Q: Which surface of the target, Elongin-B, does this nanobody cover? Here are the sequences.

Target: MMDVFLMIRRKKLTIFTDAKDTTTVLELKKMIEGILKVPPPSQMLFNKDSQLMEDEKTLAEYGLTSATAKAQSPAPIGLALRKENGEFEALDLTPYSAPPDLPDVMKSQETNGQEQMDQH

Starting binder: QVQLVESGGGLVQAGGSLRLSCAASGFTSRNYSMAWFRRAPGKEREFVAYITYRSGLTEYTDSVKGRFTISRDHAKNTVSLQMNSLRPEDTAVYYCAKLVLSPEGTKKYWGQGTRVTVSA

The predicted pose of the binder on its target:
């Protein structure tokens, strides 16, 4: 049982957290639920190889090990959420690195905070 | 080829119960969930209930929470929707759906639908 360090990403959102390589995907989804208030059946998680991570499997089964998921270099996990219509959104891992083309004050405020964090 | 066949629709008085069933065949993917959607006259198809394939976790639209129960029988490859305390607002054609999950989002396979009419 080894520590793994994760970077969970969705659009402009980044969550840094740690777990064990024996942590199940469902347990990770419950940690995310505590943060985002989104229940596990409304979450899809993908590893860096775009494999859909199944609830009953461990992080290690998806290549998340102490060698690949280090504190100084956390392993990325993509997150997609289920929409109100019951369908999941597409996975969007494109960094929010460009200024918005639209005049949207709320996005401009988010961009400053998120862009600085994502670049590191 | 995926085939989905719904049954169990009919006419029922308000406060009554119905159980819908969906027989699924042609299953080849592990990365899917099952859902029920409904279309009321003059409205768009809306999400009703969702069940994850392996872990059996469920989600419901708010208007049916506590009244409807989605379940799955792996041996018979069927998914069911138990509908209790039916209201006239539940009148719709109910569709079973197979939701194939991918980084591109959800690919949906639809059944033909079964009509549910709830009289006052």
């Amino acid at each position: 049982m080894m520590d793994v360090f994760l970077m969970i990403r969705r659009k402009k959102l980044t969550i840094f957290t740690d777990a064990k390589d024996t942590t199940t995907v469902l347990e990770l989804k419950k940690m995310i639920e505590g943060i985002l208030k989104v229940p596990p059946p409304s979450q899809m998680l993908f590893n860096k190889d775009s494999q859909l991570m199944e609830d009953e499997k461990t992080l290690a089964e998806y290549g998340l090990t102490s060698a690949t998921a280090k504190a100084q270099s956390p392993a990325p996990i993509g997150l997609a959420l289920r929409k109100e219509n019951g369908e999941f959104e597409a996975l969007d891992l494109t960094p929010y690195s460009a200024p918005p083309d639209l005049p949207d004050v709320m996005k401009s405020q988010e961009t400053n905070g998120q862009e600085q964090m994502d670049q590191h | 080829q995926v085939q989905l066949v719904e049954s169990g629709g009919g006419l029922v008085q308000a406060g009554g119960s119905l159980r819908l069933s969906c027989a699924a065949s042609g299953f080849t993917s592990r990365n899917y969930s099952m859902a029920w959607f409904r279309r009321a006259p003059g409205k768009e198809r809306e999400f009703v209930a969702y069940i994850t394939y392996r872990s059996g976790l469920t989600e419901y639209t708010d208007s049916v929470k506590g009244r409807f129960t989605i379940s799955r029988d792996h041996a018979k490859n069927t998914v069911s929707l138990q509908m209790n305390s039916l209201r006239p607002e539940d009148t719709a054609v109910y569709y079973c759906a197979k939701l194939v999950l991918s980084p591109e989002g959800t690919k949906k396979y639809w059944g033909q639908g079964t009509r549910v009419t709830v009289s006052a």

A: It covers mostly loops, around target P39 to S42, S50 to E56 and R82 to L91, along with strand residues M44 and F46. Target M44, L52 and F88 form a hydrophobic patch, while E54, D55, E56 and E87 supply negative charge. All structures and binding effects here are computed rather than measured, and may be mistaken. Numbering is sequential along each chain, not by an antibody scheme.

Q: Should Y50F/S55A/E59R be avoided in the binder?

A: Yes, predicted binding drops, so the starting design remains the current lead. In its CDR2, Y50 rests against target P41, R82 and F88, S55 hydrogen-bonds to target D55, and E59 forms a salt bridge with target R82. The variant cannot be placed reliably. Losing two hydroxyls and putting a positive charge beside that arginine could each hurt.

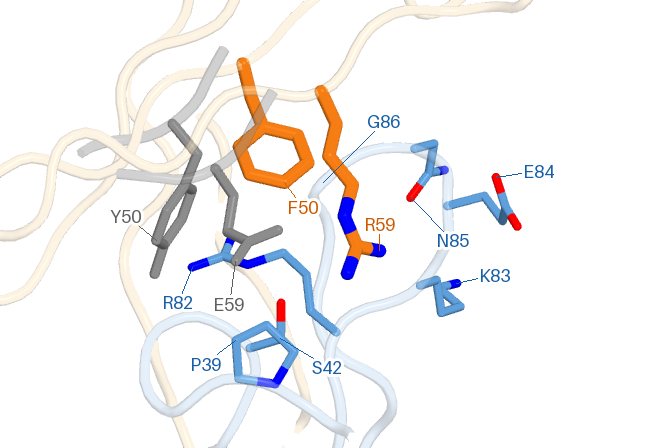
Y50F/E59R near target P39, R82 and N85, with old side chains gray, new ones orange and target residues blue. The close-ups each come from a single predicted structure, whose polar contacts are dashed; the text counts only contacts that most of the models share.

Q: Does binding survive N31H/S33G/R54G intact?

A: Yes, and it is predicted to improve greatly, making this the current lead. In CDR1, N31 touches target L52; histidine keeps that contact and also reaches target E54 with a hydrogen bond. Binder position 33 has no steady contact either way. R54G gives up salt bridges to target E54 and E56, and binder Y50 loses target F88. The new hydrogen bond or the glycines' backbone freedom may outweigh those losses, but no one mutation can take the credit.

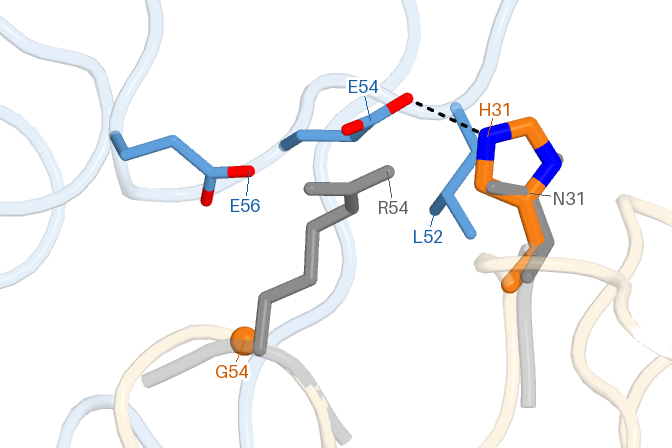
N31H/R54G beside target L52, E54 and E56.

Q: Is Y50L/L99I/L101F expected to keep, gain or lose binding?

A: It is likely to lose a great deal. In the current lead, Y50 meets target P41 and R82, L99 grazes target G86, and L101 in CDR3 sits on the hydrophobic patch. No dependable arrangement emerges for the variant. Phenylalanine may crowd the patch, or leucine may poorly replace the broad tyrosine ring.

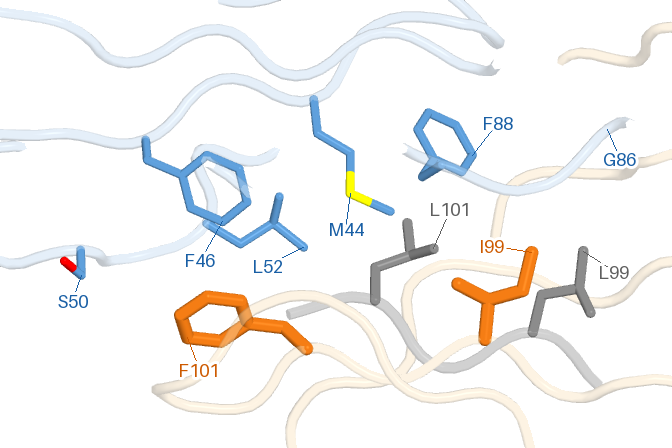
L99I/L101F among target M44, L52, G86 and F88.

Q: Does E104R weaken or strengthen the association?

A: Neither, by prediction, so it is not carried forward. Glutamate and arginine at this CDR3 position both just skim target A90, which probably explains why reversing the charge matters so little.

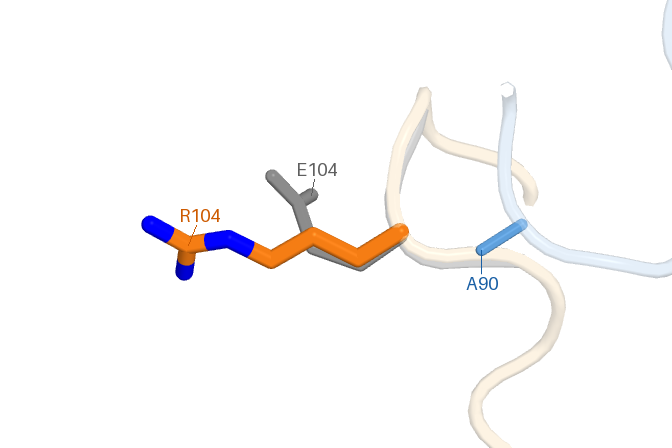
E104R next to target A90.

Q: Will T106S let the binder engage the target more strongly?

A: Yes, more strongly as modelled, and it becomes the current lead. In CDR3, T106 leans on target E87 and hydrogen-bonds to the backbone of target F88. Serine leaves E87 but keeps that bond, packs against F88 and adds a backbone-to-backbone hydrogen bond with it. Binder Y50 also regains target F88. Removing threonine's methyl group plausibly lets the loop settle closer.

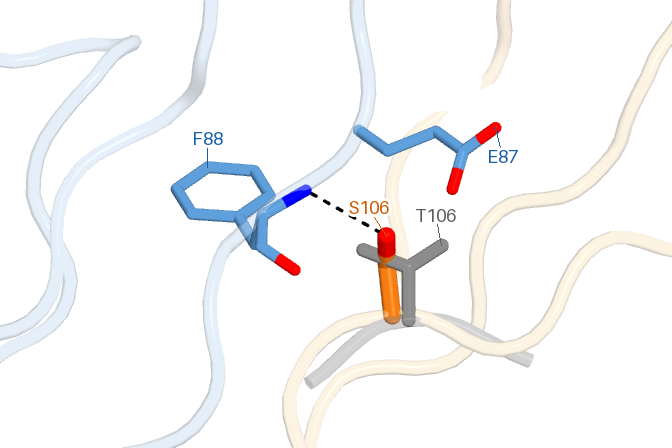
T106S with target E87 and F88.

Q: Tell me if P103M compromises binding.

A: No, predicted binding is about the same, and the current lead keeps proline. Both residues touch target F46 and form a backbone hydrogen bond with target L91. Methionine also reaches target S50 and lies against L91, but the extra contact brings no clear benefit.

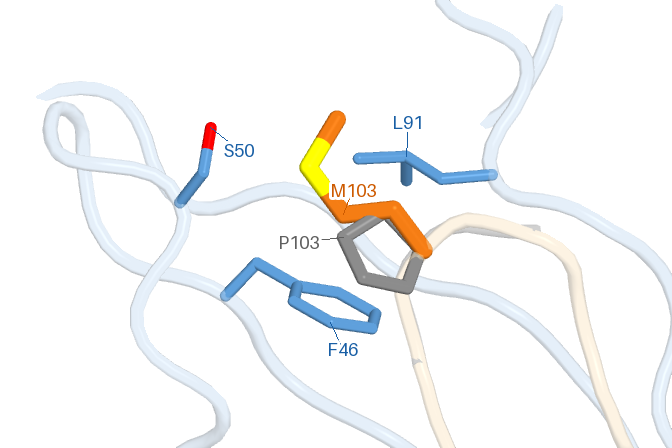
P103M with target F46, S50 and L91.

Q: Should R30Y/S55H/P103F be avoided?

A: Yes, computed binding drops sharply. In the current lead, R30 forms a salt bridge with target E54, S55 bonds to target D55, and P103 meets target F46. The variant's placement is uncertain. Since binder position 103 accepts methionine, extra size there is not a sufficient explanation, though rigid rings at 55 or 103 might fit badly.

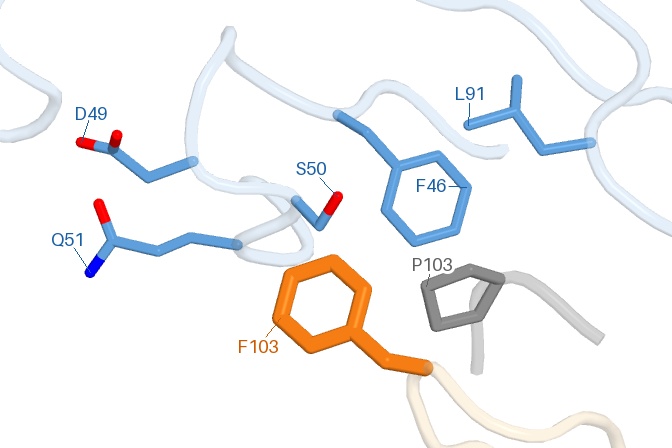
P103F, overlaid on the earlier design's pose, near target F46, S50 and L91.

Q: Does binding survive R30Y/G105R/S106G intact?

A: No, it is predicted to weaken severely, with no trustworthy bound structure. Binder G105 lies close to target M44 and F88 to A90, where arginine may lack room. S106G also removes the hydroxyl that can bond to the backbone of target F88, and R30Y forfeits the salt bridge.

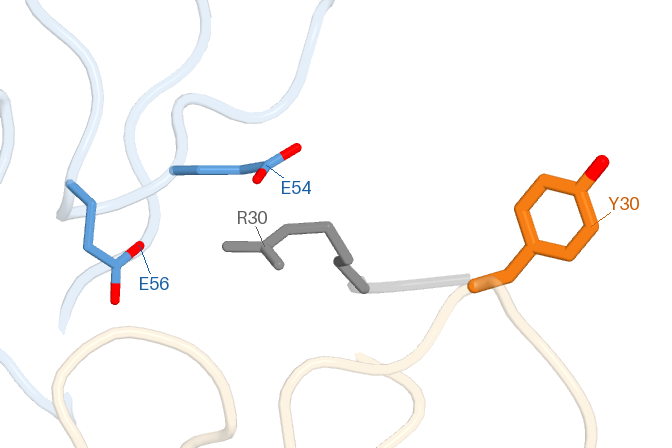
R30Y, overlaid on the earlier design's pose, near target E54 and E56.

Q: Would G54R/L99Y/L101F keep, gain or lose binding?

A: It is likely to lose heavily. Binder G54 and L99 make little or no contact, whereas L101 sits against target M44, L52 and F88. The new contacts cannot be assigned with confidence. L101F again accompanies a large loss, which suggests crowding, but its companions could be responsible.

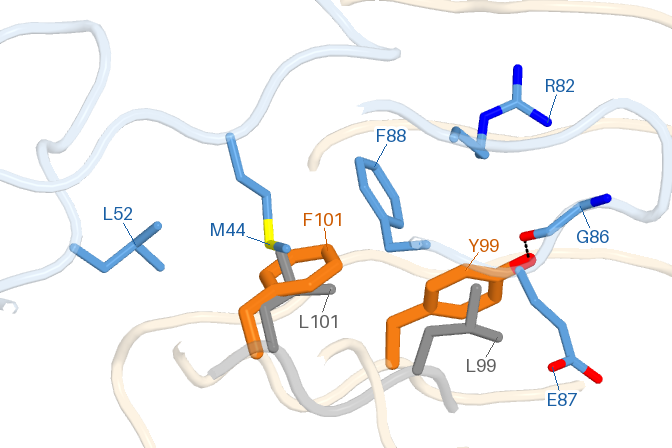
L99Y/L101F among target M44, L52, G86 and F88.

Q: Does L101D alone weaken or strengthen the association?

A: It weakens it greatly in the prediction. Aspartate still touches target M44 and F88 but loses target L52. Binder Y50 also parts from target P41 and F88, and framework F47 from target R82, although binder S106 picks up target E87. The likely cause is the cost of burying a charge on a hydrophobic patch, with effects spreading across the interface.

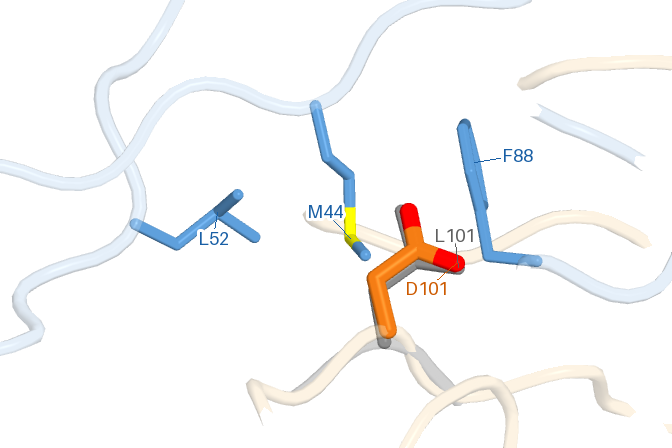
L101D with target M44, L52 and F88.

Q: Will R30K/E104I/S106N make the binder engage more strongly?

A: No, it is expected to engage far less strongly, and the binder shifts on the target. Its K30 lacks arginine's salt bridge to target E54 and sits near the like-charged target K57, while I104 loses the faint contact with target A90. Binder N106 still bonds to the backbone of target F88 and now touches A90, but the backbone-to-backbone bond and packing with F88 disappear. The larger side chain may displace the loop.

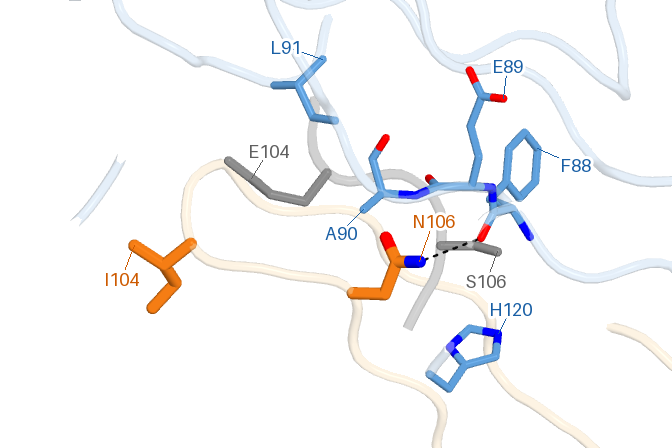
E104I/S106N near target F88, E89 and A90, with the old binder overlaid on the new pose.

Q: Tell me if Y50L/E59K/G105M compromises binding.

A: Yes, predicted binding is badly compromised, and no clear docking emerges. In the current lead, Y50 and E59 both lie against target P41 and R82. Lysine could repel that arginine, leucine removes an aromatic surface, and methionine may not fit where binder G105 skirts target F88.

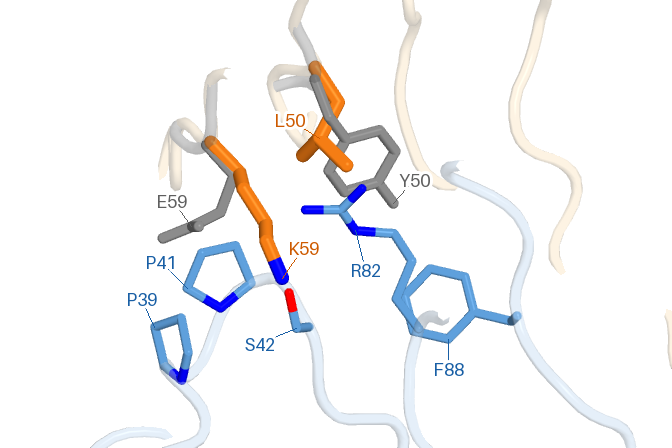
Y50L/E59K, overlaid on the earlier design's pose, near target P39, P41, R82 and F88.

Q: Is Y50W/L99H/E104F one to avoid?

A: Yes, modelled binding falls steeply, leaving the variant's contacts uncertain. Binder L99 and E104 hardly reach the target, whereas Y50 fits among target P41, R82 and F88. An oversized tryptophan is therefore a reasonable suspect, though not an isolated one.

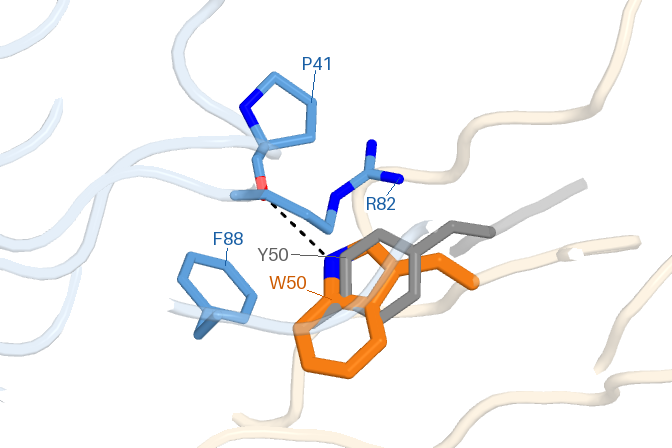
Y50W with target P41, R82 and F88.

Q: Does binding come through Y50R/S55R/S106V intact?

A: No, it is predicted to be far weaker, without a reliable binding mode. Y50R puts a positive charge where tyrosine meets target R82. Both binder serines lose hydroxyls suited to bonding with target D55 and F88, and valine restores the branching that threonine has at binder position 106. Any of these might contribute.

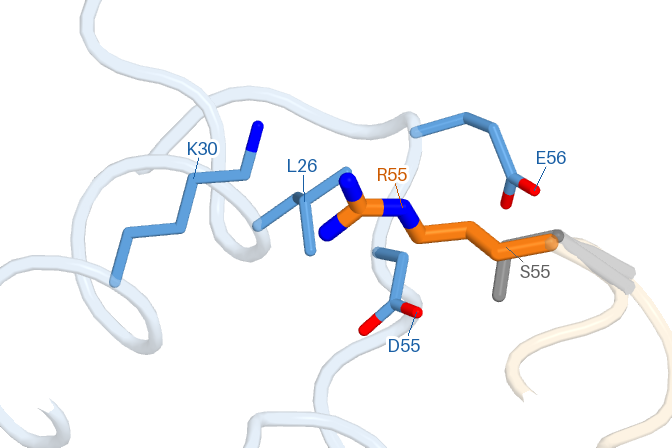
S55R, overlaid on the earlier design's pose, near target L26, K30, D55 and E56.

Q: Is R30N expected to keep, gain or lose binding?

A: It is likely to keep it, and the current lead is unchanged. Asparagine gives up the salt bridge to target E54 and makes no lasting contact. That bridge thus seems dispensable, and its loss alone probably does not explain the variants containing R30Y or R30K.

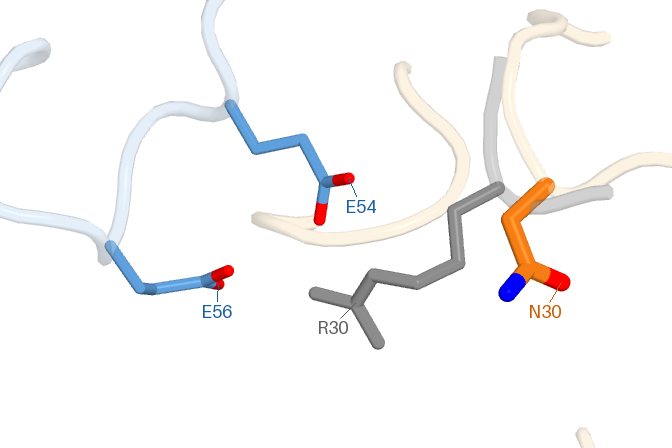
R30N near target E54 and E56.

Q: Does T52N/G54Y/G105E weaken or strengthen the association?

A: It weakens it greatly, as computed, and the variant has no well-defined position. Binder T52 rests on target P41, G54 has no steady partner, and G105 brushes target M44, F88, E89 and A90. Glutamate there could be crowded or repelled by E89, and replacing either glycine may strain its loop.

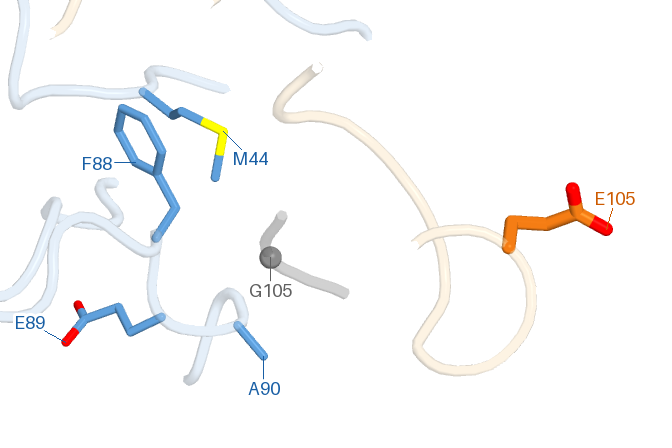
G105E, overlaid on the earlier design's pose, near target M44, F88, E89 and A90.

Q: Will E59Y/S106I/K108R let the binder engage more strongly?

A: No, much less strongly by prediction. In the current lead, E59 touches target P39, P41 and R82, S106 bonds to target F88, and K108 forms a salt bridge with target E87. The variant's geometry is unresolved. K108R preserves the charge, so suspicion falls more on the bulky tyrosine or the branched, nonpolar isoleucine.

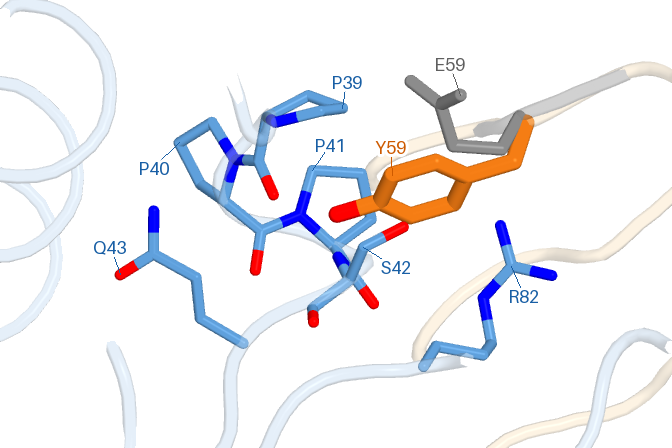
E59Y, overlaid on the earlier design's pose, near target P39, P41 and R82.

Q: Which design comes out best overall?

A: The one carrying N31H/S33G/R54G and T106S, predicted to bind far better than the start, with a confidently modelled interface.

Its sequence: QVQLVESGGGLVQAGGSLRLSCAASGFTSRHYGMAWFRRAPGKEREFVAYITYGSGLTEYTDSVKGRFTISRDHAKNTVSLQMNSLRPEDTAVYYCAKLVLSPEGSKKYWGQGTRVTVSA

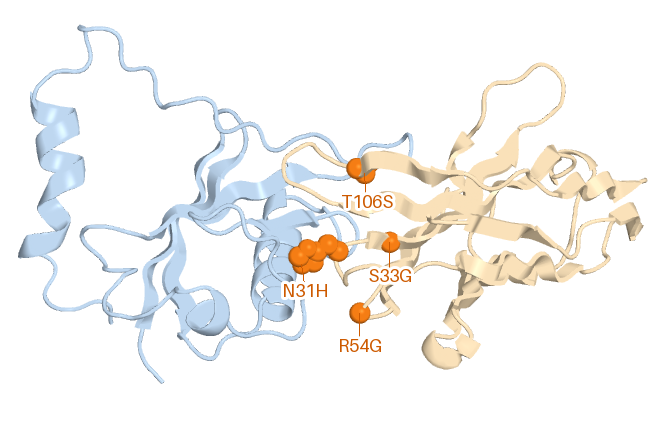
The whole final complex, with the target pale blue, the binder pale orange and side chains that differ from the start as orange spheres.

Q: What does this target want from a binder?

A: The predictions favor leucine at binder position 101, on target M44, L52 and F88, and a small serine at 106, bonded to the backbone of target F88. Single mutations support both choices. They also favor binder H31, reaching target E54, together with glycines at 33 and 54.

The remaining preferences rest on contacts and combined mutations: the binder's aromatic Y50 and acidic E59 against target P41 and R82, its small polar S55 at target D55, its positive K108 at target E87, and glycine at its position 105. The binder tolerates R30N, P103M and E104R individually, without predicted gain.

The predictions argue most directly against a negative charge at binder position 101. More tentatively, they disfavor branched or larger residues at 106, bulk at 101 or 105, replacing Y50, and positive charge facing target R82.